# Reshaping a minibinder against 7,8-dihydroneopterin aldolase

The starting design was an 83-residue minibinder with several β-strands and connecting loops. It had no well-defined seat on its target, 7,8-dihydroneopterin aldolase from Triticeae.

Target sequence: MAGHGEEEPPTTGKVGGDKLILRGLQFHGFHGVKQEEKTLGQKFVIDVDAWMDLAAAGDSDDISHTVSYSDIYRIAKGVVEGPSHNLLESVAQSIANTTLLKFPQISAVRVKVGKPHVAVQGVVDYLGVEILRHRKA

Starting binder: GEEKSYEFNITLKSGKKFWIKFYVEGDEPEAFPFLIESKPPVPAEYKLGEEPWLPETEELSEEEKEEIKRKIRELAEEVLRLQ

Co-folded model of the target and the binder:
Amino acid sequence: MAGHGEEEPPTTGKVGGDKLILRGLQFHGFHGVKQEEKTLGQKFVIDVDAWMDLAAAGDSDDISHTVSYSDIYRIAKGVVEGPSHNLLESVAQSIANTTLLKFPQISAVRVKVGKPHVAVQGVVDYLGVEILRHRKA
Amino acid sequence: GEEKSYEFNITLKSGKKFWIKFYVEGDEPEAFPFLIESKPPVPAEYKLGEEPWLPETEELSEEEKEEIKRKIRELAEEVLRLQ
């Protein structure tokens, strides 16, 4: 019988497996290069995907076998409400790297940072960045 | 609501700068320190009465980590006095 392959070992940082999902996190922040962005601030919307093996938590129903979404929420909150960044890329990078540093169980993080439509006169619906960062071997 | 926050900018002896923010509900501050001039940020955890936690990282020497922990404890005490 051809195809008696053994299960491949997990690879660090591979996207496509189990993940934690946070969508639509909203915080007021002062990011941007324009003076009014730095002084008045605006709302930012954050999405996070965090890849990690969830099987043990699924079997045990034990919170110690997973990463709490509240912990990831607090990271995003701290970065967006923290010191002003000039670029959304920098905000997204900080959230992703902080998450990876804090949680060894997480192999990869996707972060989307956006400024939702806030129109006074004709506008774009959404501006943002989306990044993917893998844990380095 | 009932959540307050306190922000501090500090400079280590090495010249590295980081920012600490405490979120307080009741008497238990939390800190999420970030190195303003270092990337990526170095996360931290602190709960009153416990030792501050920092990750293993090559971004900070052991001396710098101990200095950050001392500052976190000092600032947390100040935050509680402001309650």
């Amino acid at each position: 019988m051809a195809g008696h392959g053994e299960e491949e070992p997990p690879t660090t940082g591979k996207v496509g497996g189990d993940k934690l999902i946070l969508r639509g996190l909203q915080f007021h922040g002062f990011h941007g290069v324009k003076q009014e962005e730095k002084t008045l601030g605006q709302k930012f919307v954050i999405d996070v995907d965090a890849w990690m093996d969830l099987a043990a938590a699924g079997d045990s129903d034990d919170i110690s076998h997973t990463v709490s979404y509240s912990d990831i929420y607090r990271i995003a909150k701290g970065v967006v409400e923290g010191p002003s960044h000039n670029l959304l890329e920098s905000v997204a990078q900080s959230i992703a790297n902080t998450t990876l540093l804090k949680f060894p169980q997480i192999s990869a993080v996707r972060v989307k940072v956006g400024k939702p439509h806030v129109a006074v006169q004709g506008v774009v619906d959404y501006l943002g960045v989306e990044i993917l960062r893998h844990r380095k071997a | 609501g009932e959540e307050k926050s306190y922000e501090f900018n500090i400079t280590l002896k090495s010249g590295k700068k980081f920012w600490i923010k405490f979120y307080v509900e009741g008497d238990e501050p939390e800190a999420f320190p970030f190195l303003i001039e270092s990337k990526p940020p170095v996360p931290a955890e602190y709960k009153l009465g416990e030792e501050p936690w920092l990750p293993e990282t090559e971004e900070l020497s052991e001396e710098e980590k101990e200095e950050i922990k001392r500052k976190i404890r000092e600032l947390a005490e100040e935050v509680l006095r402001l309650q």

All structures and binding outcomes here came from computation, not measurement. Each variant was made by mutating the best binder so far, called the parent, and was compared with it.

## Lys39 to Glu

The model suggested that Lys39 to Glu lowered affinity. The mutation reversed a charge in a binder loop, but neither design had a reliable pose, so no contact could explain the decline. The starting design remained the parent.

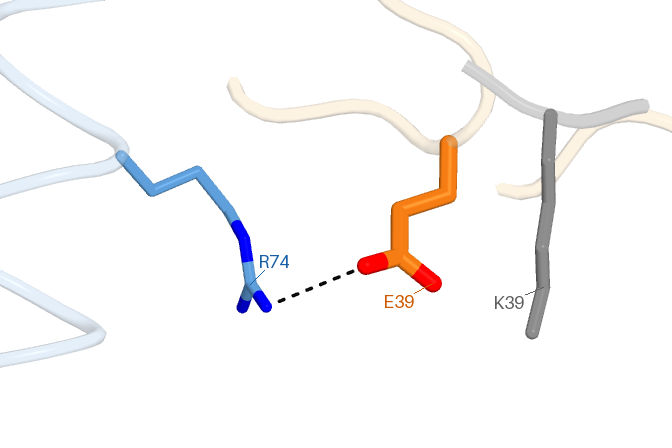
Lys39 to Glu near target Arg74, with the parent overlaid on the variant's pose, the old side chain in gray, the new in orange and the target in blue. Here and below, any dashes link polar atoms that lie close in one sampled model; the text follows the consensus of the predictions, so the two can differ.

## Trp19 to Phe and Pro40 to Arg

When Trp19 to Phe and Pro40 to Arg were introduced, predicted binding held steady. A smaller ring on strand 2 and a positive charge in a loop left the placement uncertain, and neither was kept.

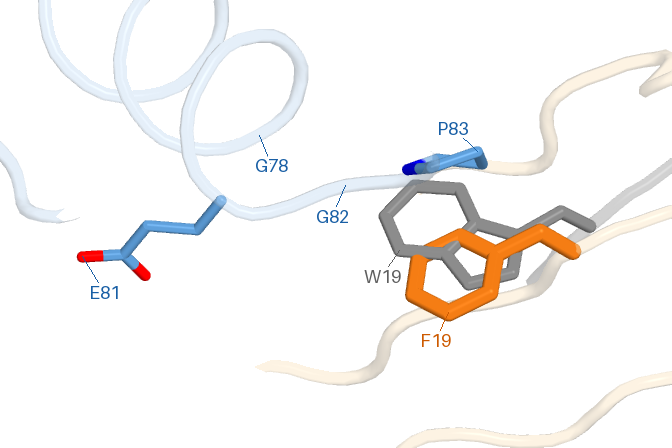
Trp19 to Phe, with target Gly78, Glu81, Gly82 and Pro83.

## Tyr23 to Trp and Pro40 to Trp

Tyr23 to Trp with Pro40 to Trp made a roughly equivalent binder in the model. Large aromatic surfaces on strand 2 and in the loop did not settle the pose, and the parent stood.

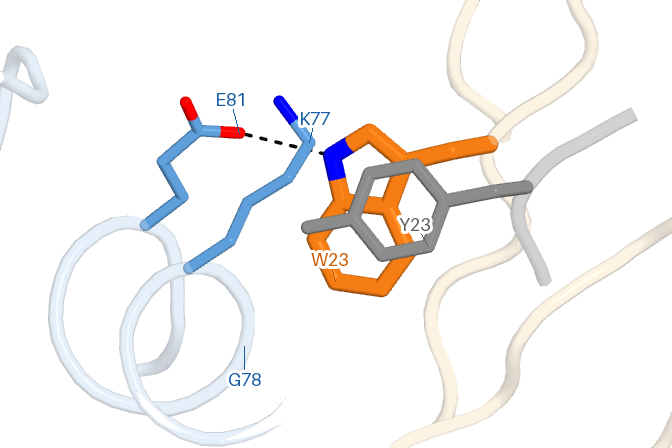
Tyr23 to Trp, with target Lys77, Gly78 and Glu81.

## Tyr23 to Asp, Glu30 to Gln, Ile36 to Tyr and Pro40 to Glu

Weaker binding was computed for these four mutations. They redistributed charge across strands 2 and 3 and enlarged loop residue 36. With no dependable pose, the cause was unclear, and the set was dropped.

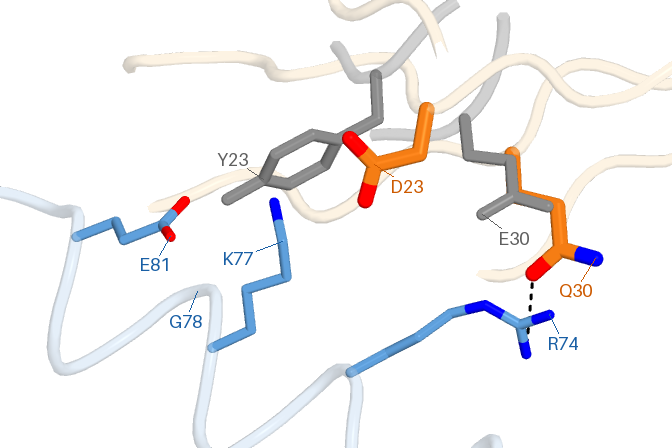
Tyr23 to Asp and Glu30 to Gln, with target Arg74, Lys77, Gly78 and Glu81.

## Tyr23 to Arg and Ile36 to Met

This variant was predicted to be a weaker binder than the parent. A strand aromatic became a cation and a branched loop residue became more flexible, again without a defined interface to explain the result. Both were discarded.

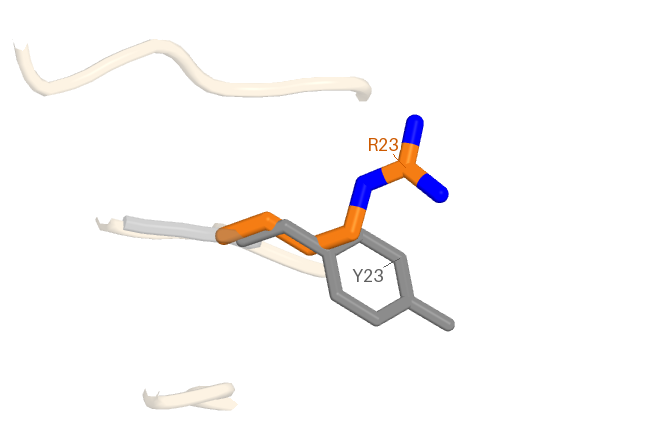
Tyr23 to Arg, with the parent overlaid on the variant's pose and no target residue near enough to draw.

## Glu3 to Trp, Trp19 to Gln, Phe34 to Asn and Trp53 to Glu

With these mutations, binding was expected to decrease. Three aromatics became polar while a loop near the N-terminus gained a ring. Losing nonpolar surface may have mattered, but the pose remained unresolved and the parent was unchanged.

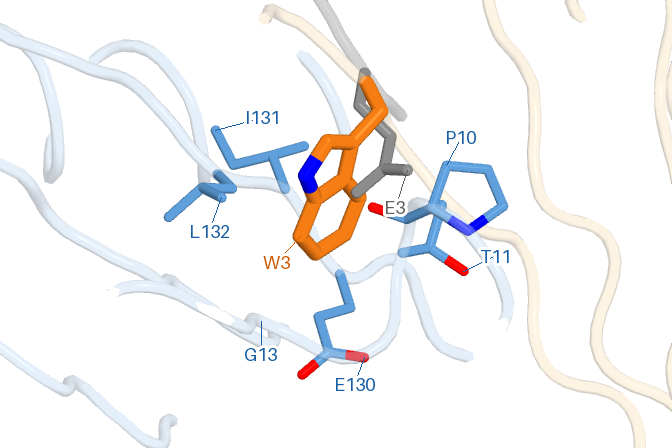
Glu3 to Trp near target Pro10, Thr11, Glu130 and Leu132, with the parent overlaid on the variant's pose.

## Phe32 to Tyr and Pro33 to Leu

The model suggested that Phe32 to Tyr with Pro33 to Leu raised affinity, and the variant became the parent.

The binder now took a defined position. Tyr32, on strand 3, lay against Arg74 and Gly78 of a target helix and hydrogen-bonded to the Arg74 backbone. Glycine has no side chain, so it leaves room for a ring to approach a helix closely. Leu33 made no lasting target contact, but replacing proline restored a backbone NH and may have regularized the strand. Their separate contributions were unknown.

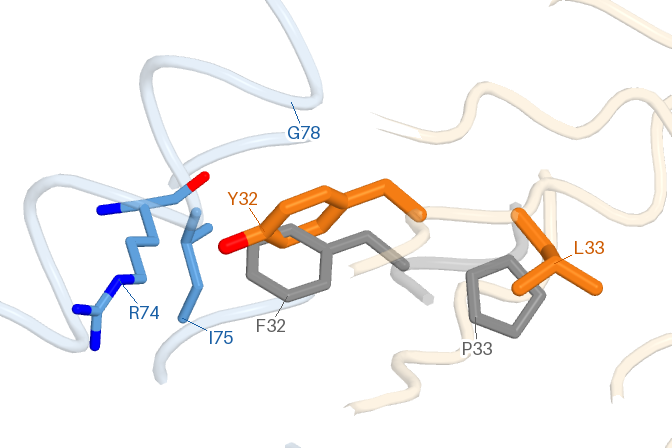
Phe32 to Tyr and Pro33 to Leu, with target Arg74, Ile75 and Gly78.

## Pro40 to Tyr

When Pro40 to Tyr was introduced, predicted binding declined. The loop proline had only grazed target Asn97, yet the variant lost its defined pose. So marginal a contact hardly explained this, and proline may instead have helped shape the loop. It was retained.

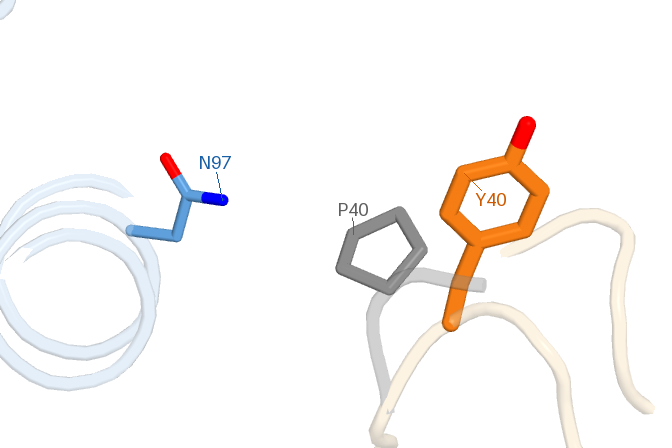
Pro40 to Tyr, with target Asn97.

## Pro43 to Val

Pro43 to Val made a better binder in the model and was carried forward.

On strand 4, Pro43 had rested against Thr98 and Leu101 of a second target helix. Val43 kept the Thr98 contact and added a backbone hydrogen bond to it. Valine favors strands and has the NH that proline lacks, which plausibly helped. The binder also shifted: its Leu33 reached target Arg74, and its Leu35 reached Gly78 and Val79. In exchange, Tyr32 lost its packing and binder Glu30 lost a salt bridge to Arg74.

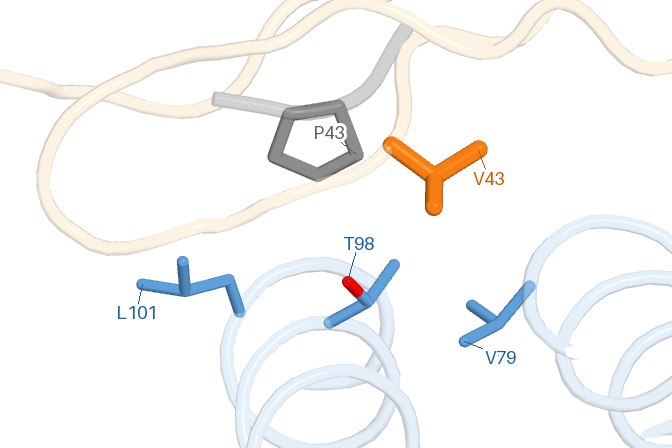
Pro43 to Val, with target Val79, Thr98 and Leu101.

## Glu3 to Leu, Tyr23 to Arg, Leu35 to Val and Glu45 to Thr

Much weaker binding was computed for this set, which was rejected.

In the parent, Glu3 and Glu45 had formed salt bridges with target Lys77 and Lys102, respectively. Tyr23 had leaned on target Lys77 and hydrogen-bonded to Glu81, while Leu35 covered target Gly78, Val79, Gly82 and Pro83. Removing both acids, placing a cation near lysine and shortening the leucine could each have contributed. No reliable pose remained.

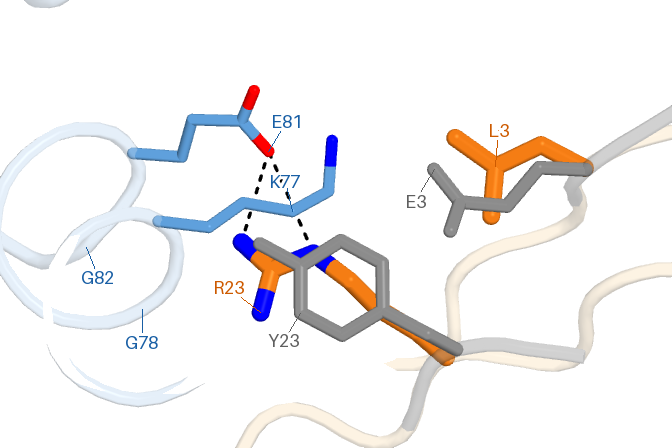
Tyr23 to Arg and Glu3 to Leu, with target Lys77, Gly78, Glu81 and Gly82.

## Lys21 to Gln, Tyr23 to Phe, Leu33 to Met and Pro55 to Val

This variant was predicted to be the weaker binder, and the parent was kept.

It docked differently. On strand 2, Gln21 hydrogen-bonded to target Glu81, which Lys21 had scarcely reached. Phe23 lay against target Arg74 and Lys77 but, lacking a hydroxyl, lost tyrosine's bond to Glu81. Met33 gave up leucine's contacts with Arg74 and Gly78, while loop residue Val55 touched target Leu101 as proline had. The new hydrogen bond apparently did not offset the losses.

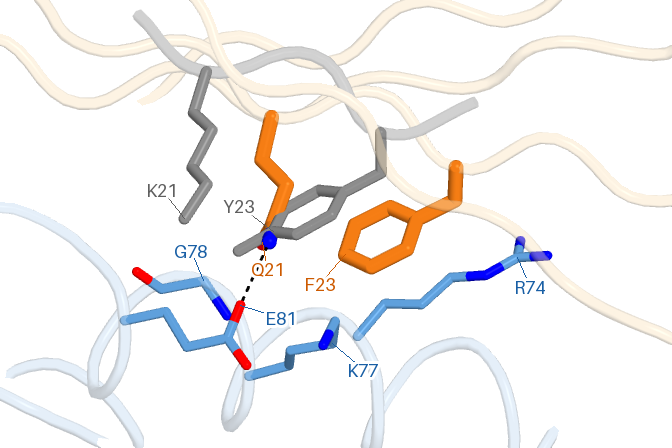
Tyr23 to Phe and Lys21 to Gln, with target Arg74, Lys77, Gly78 and Glu81.

## Trp19 to Asn and Trp53 to Val

With Trp19 to Asn and Trp53 to Val, binding was expected to decrease sharply, and neither was adopted.

Trp19 had covered Gly82 and Pro83 in a target loop, while Trp53, from a binder loop, lay on target Leu101 and Lys102. Broad rings suit proline, leucine and the hydrocarbon stem of lysine. The smaller replacements probably could not cover these patches, and the pose became uncertain.

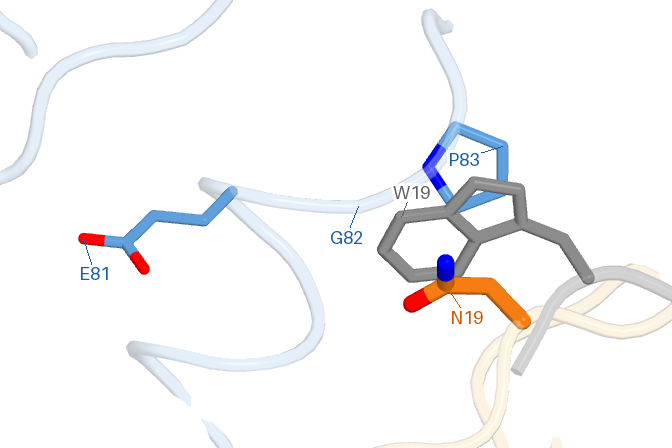
Trp19 to Asn, with target Glu81, Gly82 and Pro83.

## Pro29 to Ile, Glu30 to His, Tyr32 to Phe and Pro41 to Asn

The model suggested that these mutations left affinity far higher, and all four entered the parent.

Neither Glu30 nor Tyr32 had been in steady contact with the target. Now His30 lay against target Arg74, and Phe32 against Arg74, Ile75 and Gly78. Rings can pack along arginine's stem and flat guanidinium group, and the tyrosine hydroxyl was evidently dispensable. Ile29, like the proline before it, made no steady contact, and Asn41 lost proline's faint contacts with target Ser94, Asn97 and Thr98. Removing these two strand prolines may have acted through the backbone.

The pose shifted as well. Binder Glu28 gained a salt bridge to Arg74, and Phe34 gained contacts with target Val79 and Gly82. Leu33 left Arg74, and Leu35 left Gly78 and Val79. No single mutation could be credited.

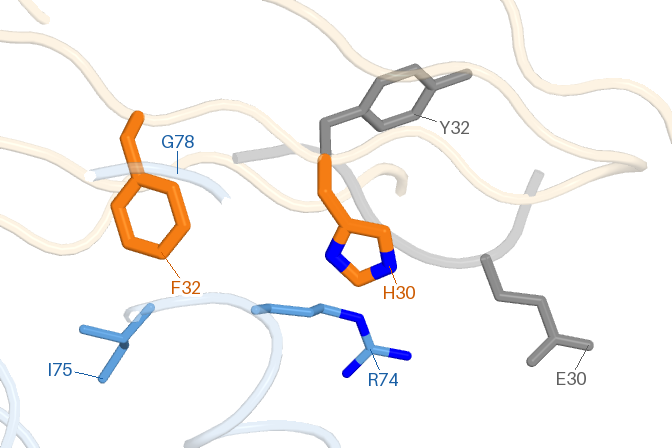
Tyr32 to Phe and Glu30 to His, with target Arg74, Ile75 and Gly78 and the parent overlaid on the variant's pose.

## Tyr23 to Trp, Glu28 to Asp, Phe34 to Ala and Glu45 to Lys

When this set was introduced, predicted binding declined steeply, so the parent stayed.

The variant had no dependable pose. Trp23 lacked the hydroxyl suited to target Glu81, Asp28 had less reach toward Arg74, and Ala34 removed the ring lying on Val79, Gly82 and Pro83. Lys45 put a positive charge where glutamate had paired with target Lys102. Any of these could have contributed.

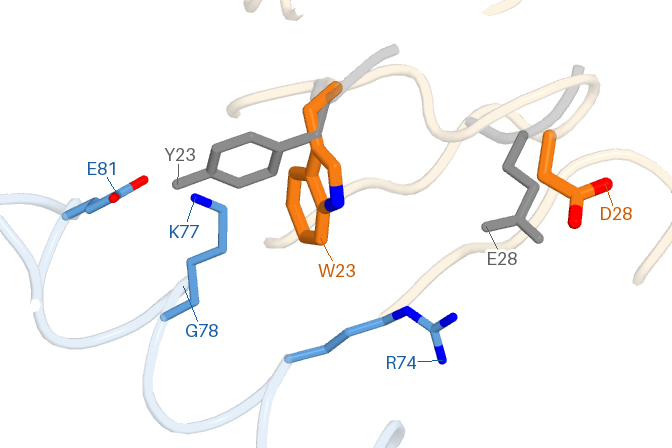
Tyr23 to Trp and Glu28 to Asp, overlaid on the parent's pose, with target Arg74, Lys77, Gly78 and Glu81.

## Trp19 to Phe

Trp19 to Phe alone made an equivalent binder in the model. The smaller ring kept target Pro83 but lost Gly82, while binder Ile36 also came to rest on Pro83. A single ring seemed sufficient here, though with no advantage it was not adopted.

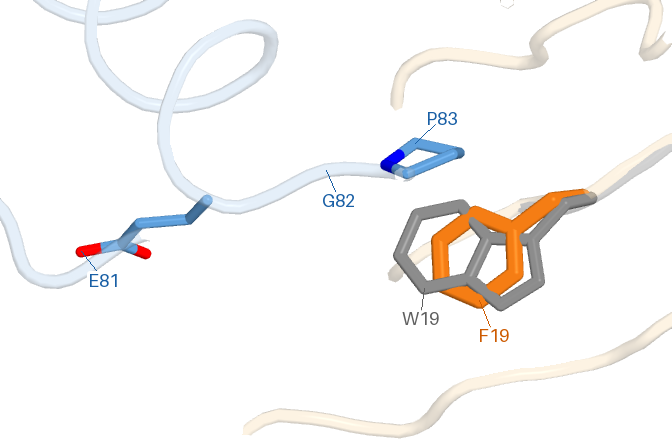
Trp19 to Phe, with target Glu81, Gly82 and Pro83.

## Tyr23 to His, Phe34 to Met, Pro40 to Arg and Val42 to Glu

Far weaker binding was computed for this combination, and it was set aside.

The pose was lost after four contacting residues changed at once. Tyr23 had met target Lys77 and Glu81, and Phe34 had covered Val79, Gly82 and Pro83. Pro40 had nestled against the target loop at Pro83, Ser84 and His85, and Val42 against target Thr98. Putting charges at those last two packing sites may have been costly, although neither mutation was tested alone.

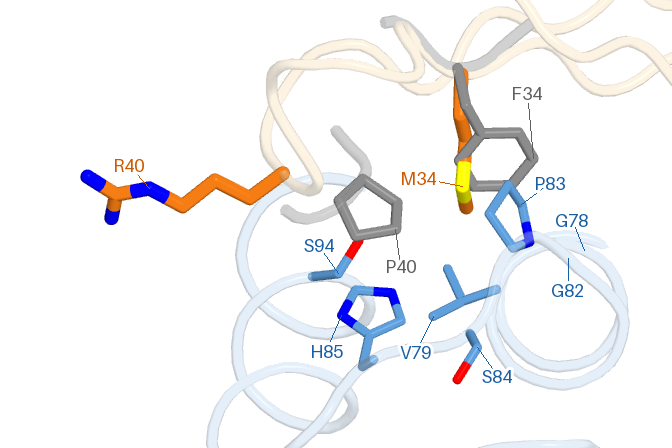
Phe34 to Met and Pro40 to Arg, with target Val79, Gly82, Pro83, Ser84 and His85.

## Trp19 to Phe and Phe34 to Thr

This variant was predicted to be neither stronger nor weaker, and it did not replace the parent.

Phe19 kept both target Gly82 and Pro83, whereas Thr34 retained only Pro83. Binder Phe32 took up contact with target Val79, Val43 packed against Thr98, and Lys21 formed a salt bridge with Glu81. Binder Glu3 also lost its unfavorable closeness to Glu81. These changes may have balanced the loss of Tyr23's packing on Glu81 and of Glu28's bridge to Arg74. A ring at position 34 thus appeared nonessential.

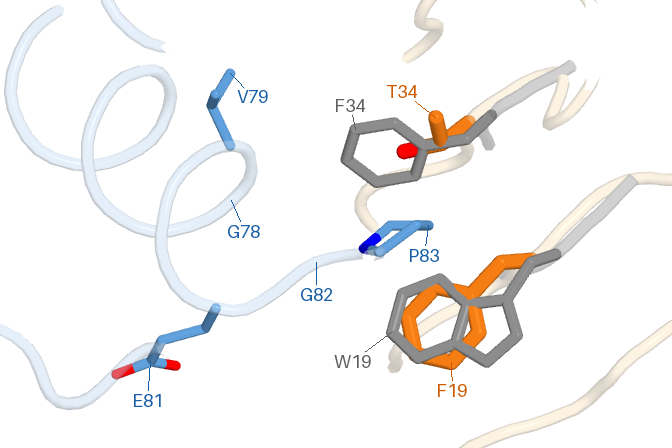
Trp19 to Phe and Phe34 to Thr, with target Gly78, Val79, Glu81, Gly82 and Pro83.

## The resulting design

The best design differed from the start by Pro29 to Ile, Glu30 to His, Pro33 to Leu, Pro41 to Asn and Pro43 to Val. It had a well-defined interface and was predicted to bind far better.

Final binder: GEEKSYEFNITLKSGKKFWIKFYVEGDEIHAFLFLIESKPNVVAEYKLGEEPWLPETEELSEEEKEEIKRKIRELAEEVLRLQ

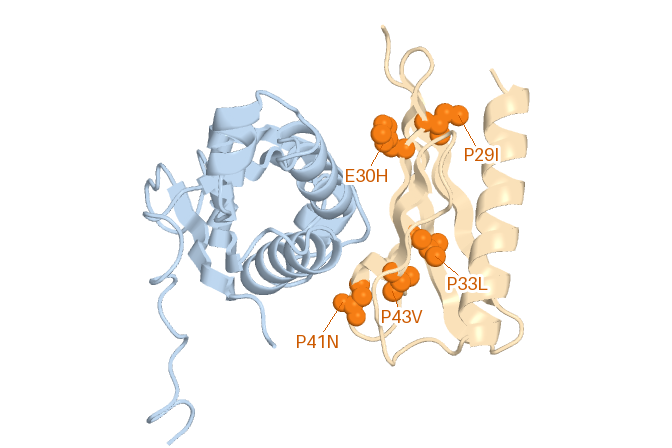
The final complex, with the target in pale blue, the binder in pale orange and side chains that differ from the start as orange spheres.

## What the predictions favor

The predictions favored a binder spanning two target helices and the loop between them. On the first helix, binder His30 and Phe32 supplied rings against Arg74, with Phe32 also covering Ile75 and Gly78. Binder Tyr23 combined packing on Lys77 with a hydrogen bond to Glu81, although it was never mutated alone.

Around target Pro83, the favored arrangement was an aromatic at binder position 19, either Trp or Phe, and proline at 40. Position 34 held Phe but tolerated Thr alongside Phe19. On the second helix, nonpolar binder residues Val42, Trp53 and Pro55 covered Thr98, Leu101 and Lys102. Binder glutamates 3, 28 and 45 paired with target Lys77, Arg74 and Lys102, respectively, though the Glu28 bridge appeared replaceable.

The predictions also favored replacing strand prolines, most directly at position 43, while keeping the loop proline at 40. They argued against shrinking both tryptophans together, and against combinations that removed the lysine-facing acids or put charges on packing sites. Two like-charge pairings remained as possible weaknesses: binder Glu3 near target Glu81, and binder Lys47 near target Arg74.